User: The target is the ribonuclease VapC from Actinomycetes: MTAVFIDSTILLHAAGGDHAMRAPSRRWLEAAASGGMALHASVEAGQEFLFHRLRKSTPEQATAQFGLIDGLITWHPFDEEVLRRSVALAATGALGGRDAMHAATALAAGFTEIVSADRDFDKVPGLARRDPGDLPD

The starting binder is a nanobody: QLQLVESGGGLVQAGGSLRLSCTASGSTNVMGWFRQGPGKEREFVASIWWGNGRTYYVDSVKGRFTISRDNAKNTLYLQMNSLKSEDTAVYYCAAIGLLNPFEVSHWGKGTRVTVSS

The two are predicted to dock like this:
Amino acid sequence: MTAVFIDSTILLHAAGGDHAMRAPSRRWLEAAASGGMALHASVEAGQEFLFHRLRKSTPEQATAQFGLIDGLITWHPFDEEVLRRSVALAATGALGGRDAMHAATALAAGFTEIVSADRDFDKVPGLARRDPGDLPD
Amino acid sequence: QLQLVESGGGLVQAGGSLRLSCTASGSTNVMGWFRQGPGKEREFVASIWWGNGRTYYVDSVKGRFTISRDNAKNTLYLQMNSLKSEDTAVYYCAAIGLLNPFEVSHWGKGTRVTVSS
Repeated sequence: MTAVFIDSTILLHAAGGDHAMRAPSRRWLEAAASGGMALHASVEAGQEFLFHRLRKSTPEQATAQFGLIDGLITWHPFDEEVLRRSVALAATGALGGRDAMHAATALAAGFTEIVSADRDFDKVPGLARRDPGDLPD
Repeated sequence: QLQLVESGGGLVQAGGSLRLSCTASGSTNVMGWFRQGPGKEREFVASIWWGNGRTYYVDSVKGRFTISRDNAKNTLYLQMNSLKSEDTAVYYCAAIGLLNPFEVSHWGKGTRVTVSS
């Protein structure tokens, strides 16, 4: 089973309205649902997803949507080590805010690749960006 | 076309139990149960990932209801225990959208559950 680290936008695009990245993002989740792929994400991505859906829907709907995501994702914690790594990434100017946390989490968990449409991840040493459109065969 | 057929509804006293079944003619990624009480909108109850068996429940049924599936029989179940009058509803089997349980691609015709006091 292939382990893949995703950023929060994969979840947001897959659950959201019409967008160019919706179909590619959904295909990553379908691959996970079929058992061929294990998706990994930061707990920050999970919070980001829940917060976003709470603004766009009822609490019942938002928590149900989270429940579906939770069934597909292996979550990685945010701790002091991840925090300090996030600060180091932010200091380079390559990534801001939550993106630095996603990259730091991926690196701390031993991943060398992140699935994201955000090209700013190309600037992160030790981490290669994979475009969501490049789903493995 | 995917067909969903529910069964197992009926009249039951409060505190009682009932098991609903839904036979599917094909497969899907996520299946679930919805219900519609008298004068209310249809509401989500529970879901299950067909492949890995992971479940999700709304708070009002947690600990009382159990969703499950039998892959060999292509059948979805809802075990309802400690039933309350507010559980009275028509219960619908559904093929649920990948990341949105309110994006339902196929509905069953429903099975009626009446909980009397």

Where does it sit?

Reply: On a mostly helical surface, where target Ala14, Ala15, Leu29, Ala33, Ala64, Leu68, Ile69 and Leu72 form a nonpolar patch beside polar Arg26, Glu30, Gln61 and Gln65. Numbering is sequential along each chain, with no antibody scheme. All structures and binding effects here are computed, not measured.

User: Each round edits the parent, the best nanobody so far. What does p.Leu99Val do?

Reply: Binder Leu99, in the third binding loop, touches target Ala14, Ala15, Leu29 and Ile69, and its backbone hydrogen-bonds to Gln65. The modelled interface improves, making this the parent. Valine keeps only the Ala14, Ala15 and Ile69 contacts, so the gain may reflect an easier fit for a compact side chain.

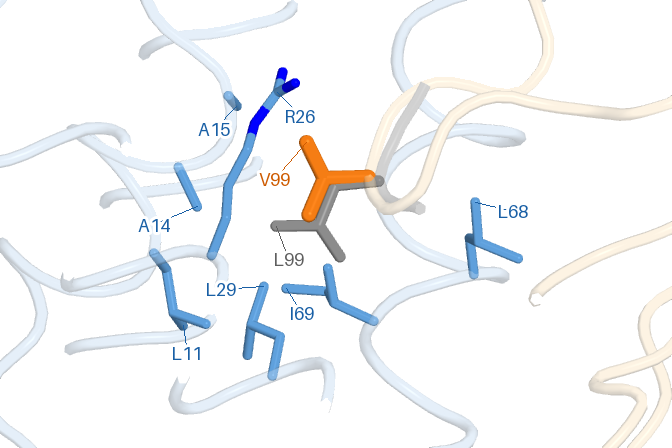
The p.Leu99Val edit, old side chain gray and new orange, with target Ala14, Ala15, Leu29 and Ile69 in blue. These views use one predicted model apiece and draw its polar contacts as dashes; only those that persist from model to model count as bonds in the text.

User: And p.Tyr56Leu?

Reply: Binder Tyr56, beside the second loop, rests on target Ala64 and Gly67. This variant is expected to be a weaker binder, so tyrosine stays. Leucine reaches both residues, but binder Phe44 loses target Ala64. The broad ring may help seat this face against the helix.

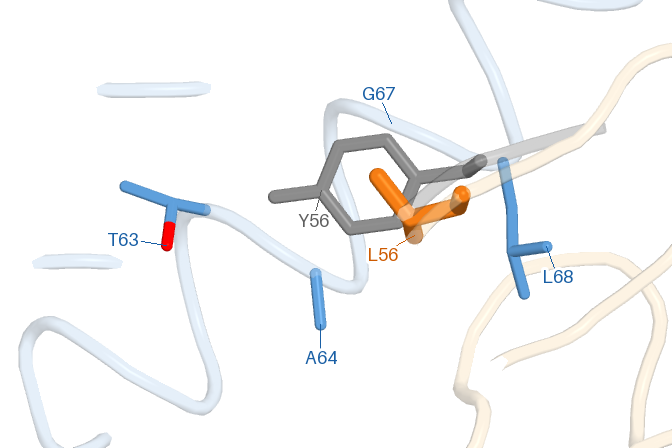
The p.Tyr56Leu edit beside target Ala64 and Gly67.

User: What about p.Trp49Tyr with p.Leu98Val?

Reply: Binder Trp49 lies against target Ala33, Leu68 and Leu72 and hydrogen-bonds to Leu68's backbone, while binder Leu98 touches target Arg26 and Glu30. The modelled interface improves, and both edits carry forward. Tyrosine keeps tryptophan's contacts and adds target Gly71, valine trades target Arg26 for Leu29, and binder Val99 gains target Phe49. Smaller side chains may settle closer, though neither edit can be credited alone.

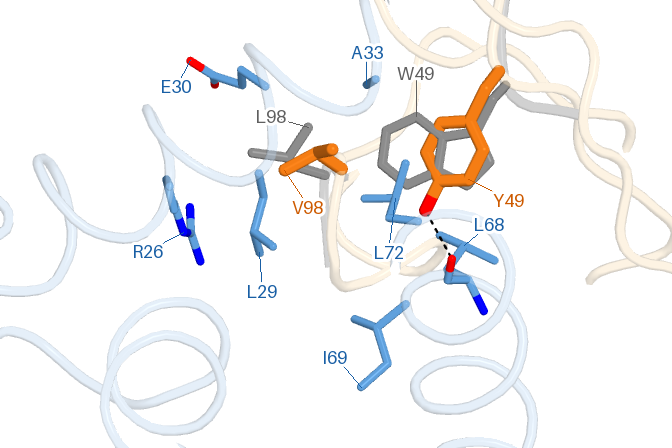
The p.Trp49Tyr and p.Leu98Val edits among target Leu29, Glu30, Ala33, Leu68 and Leu72.

User: How do p.Asn29Tyr and p.Ile96Phe fare?

Reply: Binder Asn29, in the first loop, grazes target Glu30, and binder Ile96 grazes target Leu68. The modelled interface deteriorates sharply, and the parent stands. No reliable binding arrangement emerges, perhaps because there is too little room for the rings.

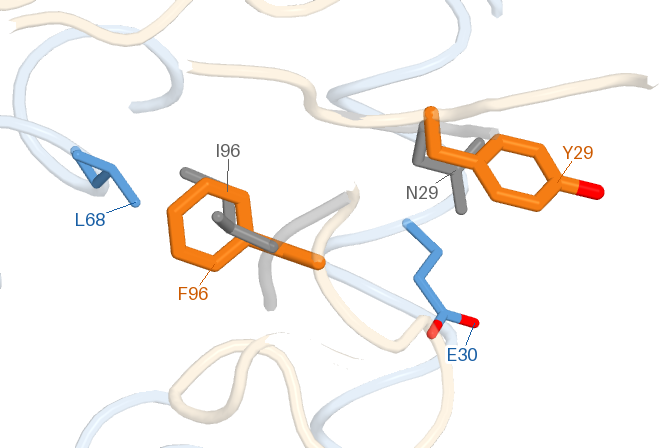
The p.Asn29Tyr and p.Ile96Phe edits laid onto the parent's pose, near target Glu30 and Leu68.

User: And p.Val99Leu with p.Pro101Trp?

Reply: Binder Val99 touches target Ala14, Ala15, Leu29, Phe49 and Ile69, while binder Pro101 meets target Ala64, Gln65 and Leu68. The variant is expected to be a much weaker binder and is dropped. Its placement is uncertain. Added bulk or the loss of proline's rigidity could disrupt the loop.

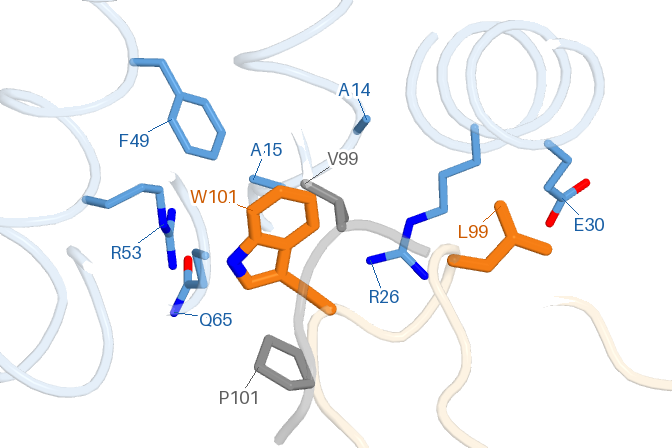
The p.Val99Leu and p.Pro101Trp edits overlaid on the parent's pose, near target Ala14, Ala15, Phe49 and Gln65.

User: What happens with p.Tyr49Trp and p.Asn100Leu?

Reply: Binder Tyr49 spans target Ala33, Leu68, Gly71 and Leu72, and binder Asn100 leans on target Gln65. The modelled interface deteriorates greatly, so neither is kept. With no dependable pose, contacts cannot show which edit matters.

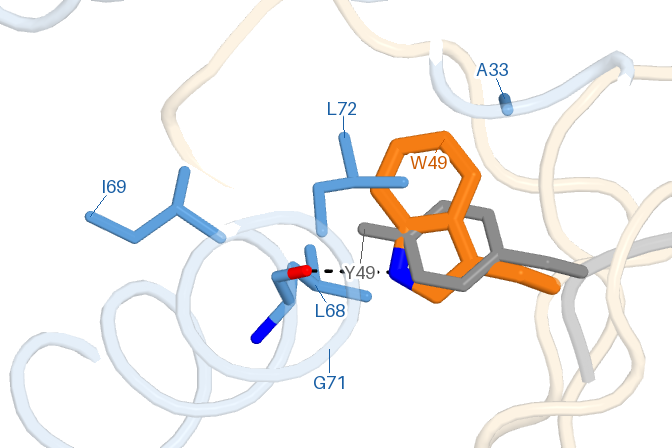
The p.Tyr49Trp edit near target Ala33, Leu68 and Leu72.

User: And p.Asn100Leu alone?

Reply: Binder Asn100 again starts against target Gln65. This too is expected to be a much weaker binder, so asparagine stays. Leucine still touches Gln65, leaving the loss unexplained by contacts, though a polar amide may better suit that neighbor or the loop's shape. This edit could account for the previous round's result.

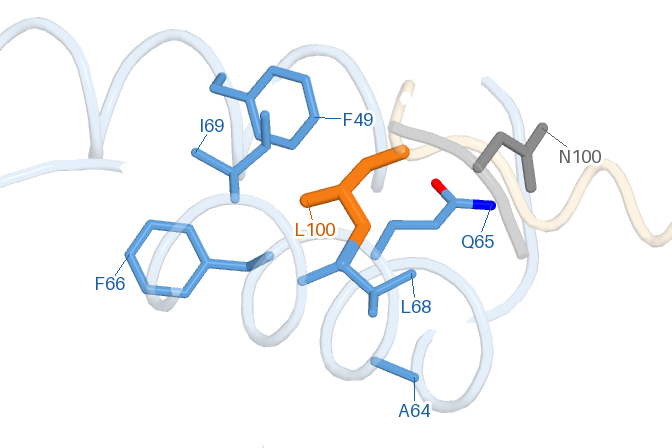
The p.Asn100Leu edit near target Phe49, Gln65 and Leu68.

User: What does p.Phe102Tyr do?

Reply: Binder Phe102 touches target Gln61 and Ala64. With tyrosine, the design is expected to be a stronger binder and becomes the parent. Only the Gln61 contact remains, so no new interaction explains the gain. The hydroxyl may suit this polar edge.

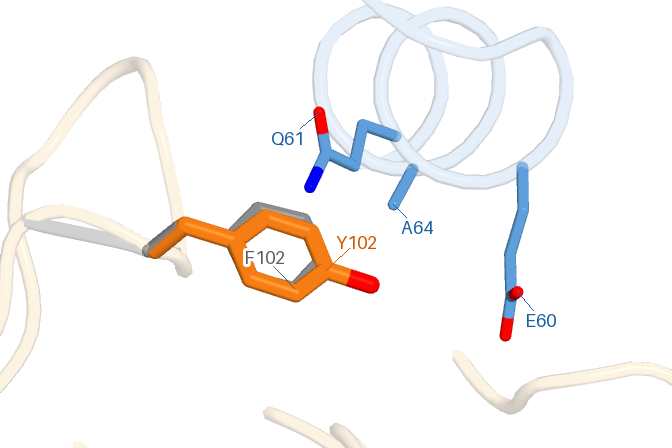
The p.Phe102Tyr edit beside target Glu60, Gln61 and Ala64.

User: How about p.Val99Thr?

Reply: Binder Val99 nestles among target Ala14, Ala15, Leu29, Phe49 and Ile69. The modelled interface deteriorates, and valine is retained. Threonine loses Leu29 and Phe49, while binder Val98 loses target Glu30. Threonine resembles valine in shape, so its hydroxyl probably suits this nonpolar pocket poorly.

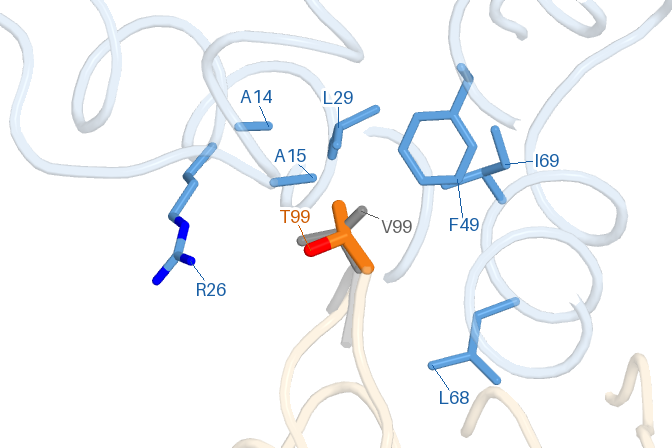
The p.Val99Thr edit among target Ala14, Ala15, Leu29, Phe49 and Ile69.

User: And p.Thr28Ala?

Reply: Binder Thr28, in the first loop, has no lasting contact with the target. The modelled interface is essentially unchanged, and the parent stays. Alanine makes no steady contact either, which likely explains the indifference.

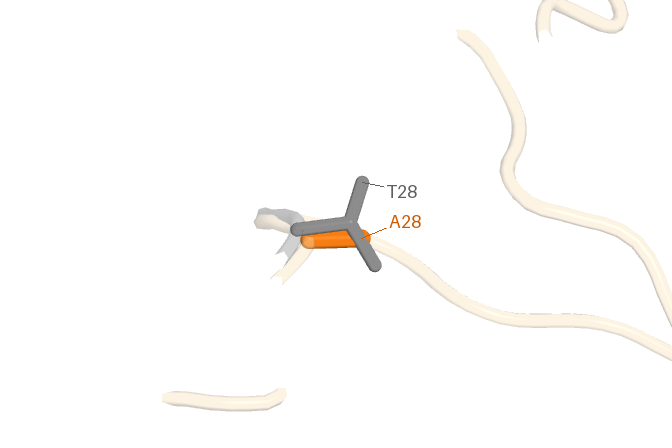
The p.Thr28Ala edit, with no target residue near enough to draw.

User: What about p.Tyr56Ile with p.Val98Tyr?

Reply: Binder Tyr56 covers target Ala64 and Gly67, and binder Val98 meets target Leu29 and Glu30. The result is expected to be a far weaker binder and is set aside. Isoleucine touches target Gly67 and Leu68, and the new tyrosine target Glu30 and Ala33. Binder Tyr49 and Gly51 lose target Ala33, and binder Val99 loses target Leu29, suggesting that the pair unseats its neighbors.

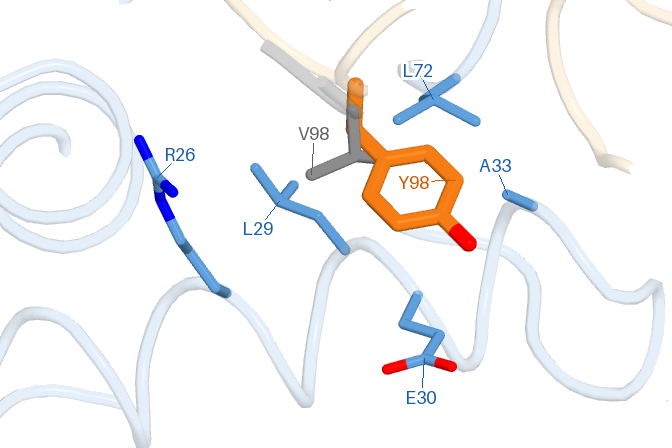
The p.Val98Tyr edit near target Leu29, Glu30 and Ala33.

User: And p.Tyr49Trp with p.Tyr102Ser?

Reply: Binder Tyr49 contacts target Ala33, Leu68, Gly71 and Leu72, while binder Tyr102 rests on target Gln61. The modelled interface deteriorates markedly, so both tyrosines stay. Tryptophan misses Gly71, serine only brushes Gln61, and binder Gly51 loses its hydrogen bond to target Ala33. Such losses may outweigh gains elsewhere, including a hydrogen bond from binder Asn100 to target Gln65.

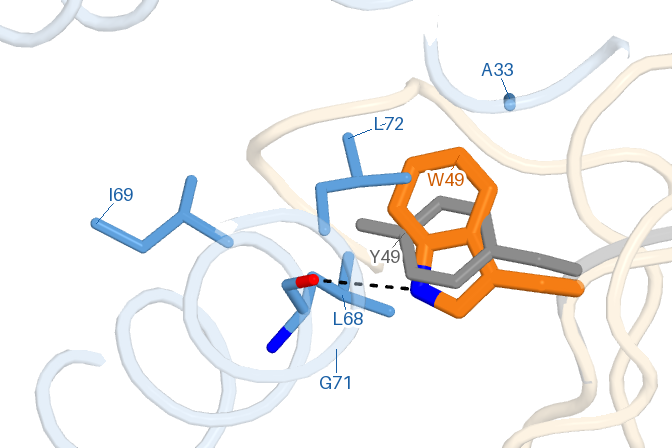
The p.Tyr49Trp edit beside target Ala33, Leu68, Gly71 and Leu72.

User: What comes of p.Tyr56Met with p.Tyr102Thr?

Reply: Binder Tyr56 lies on target Ala64 and Gly67, and binder Tyr102 on target Gln61. This design is expected to be a much weaker binder and is not kept. Methionine preserves both contacts, but threonine makes no steady one. Binder Val99 regains its backbone bond to target Gln65 but loses Leu29, and binder Tyr49 loses target Ala33. Removing either ring could be responsible.

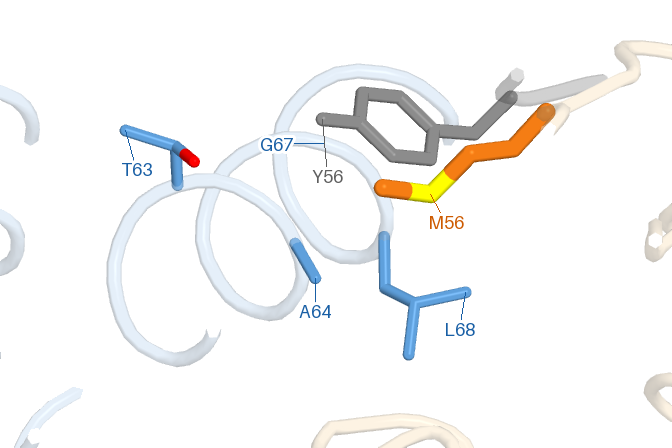
The p.Tyr56Met edit near target Ala64 and Gly67.

User: How about p.Ser47Arg with p.Gly51His?

Reply: Binder Ser47 skims target Leu68, and binder Gly51, in the second loop, shares a backbone-to-backbone hydrogen bond with target Ala33. The modelled interface deteriorates severely, leaving the parent in place. Arginine touches target Leu68 and bonds to Gly67's backbone, while histidine touches target Ser34 and Gly35, bonding to Ser34's backbone. However, the Ala33 bond disappears, binder Tyr49 loses target Ala33, and binder Tyr56 loses target Ala64. The added bulk seems to displace more useful contacts.

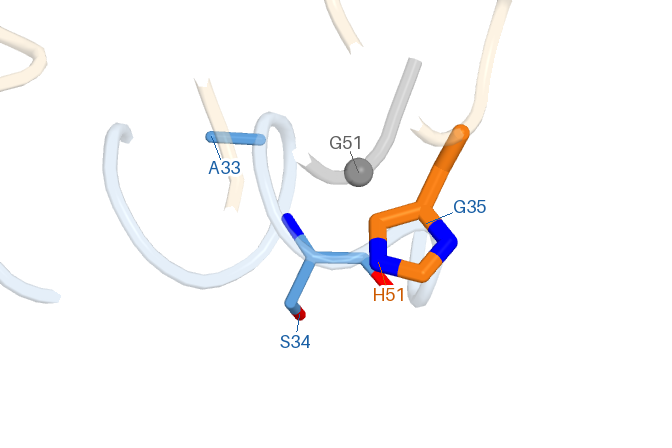
The p.Gly51His edit beside target Ala33, Ser34 and Gly35.

User: And p.Asn29Ser with p.Arg54Lys?

Reply: In this parent, binder Asn29 rests against target Glu30, and binder Arg54 against target Gly71. The modelled interface improves, and both edits are kept. Serine hydrogen-bonds to Glu30, while lysine retains Gly71. The hydroxyl's bond to the acidic side chain is a plausible cause, but neither edit is tested alone.

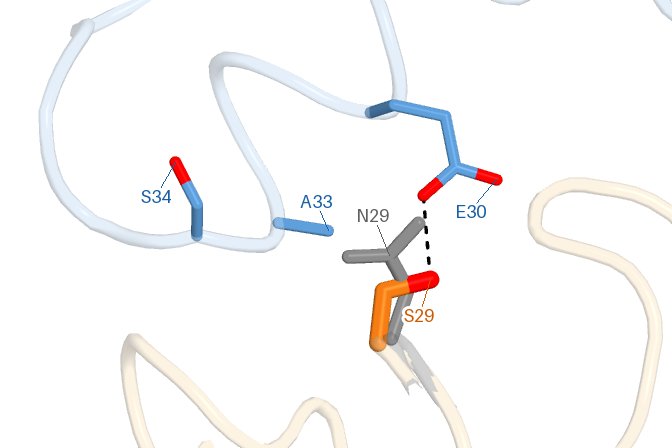
The p.Asn29Ser edit near target Glu30, Ala33 and Ser34.

User: Which design comes out best?

Reply: The one combining p.Asn29Ser, p.Trp49Tyr, p.Arg54Lys, p.Leu98Val, p.Leu99Val and p.Phe102Tyr, which is expected to be a far stronger binder than the start: QLQLVESGGGLVQAGGSLRLSCTASGSTSVMGWFRQGPGKEREFVASIYWGNGKTYYVDSVKGRFTISRDNAKNTLYLQMNSLKSEDTAVYYCAAIGVVNPYEVSHWGKGTRVTVSS

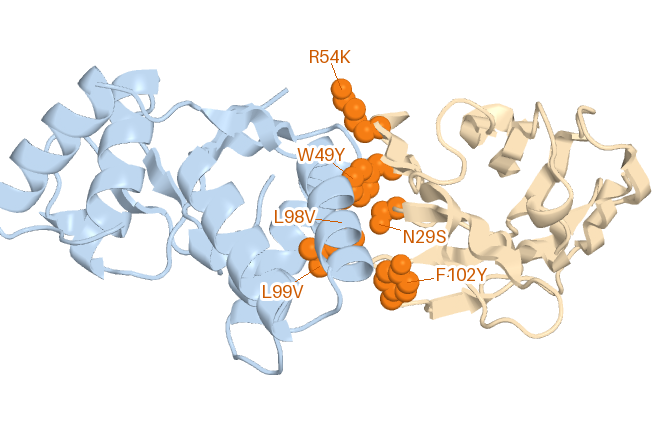
The final complex, target pale blue and binder pale orange, with side chains that differ from the start as orange spheres.

User: What does this target want from a binder?

Reply: The predictions favor compact nonpolar side chains in the third loop: binder Val99 against target Ala14, Ala15, Phe49 and Ile69, supported by binder Val98 and Pro101. They favor binder tyrosines along the helices, at 49 against target Leu68 and Leu72, at 56 over target Ala64 and Gly67, and at 102 beside target Gln61.

The favored design also pairs binder Asn100 with target Gln65, hydrogen-bonds binder Ser29 to target Glu30, and joins the backbones of binder Gly51 and Asn52 to target Ala33. Binder Glu103, never edited, forms a salt bridge with target Arg26.

In the binder, the predictions argue against leucine or threonine at 99 and leucine at 56 or 100. On the less certain evidence of paired edits, they also discourage added bulk at 29, 47, 51, 96, 98 and 101, and small polar residues at 102.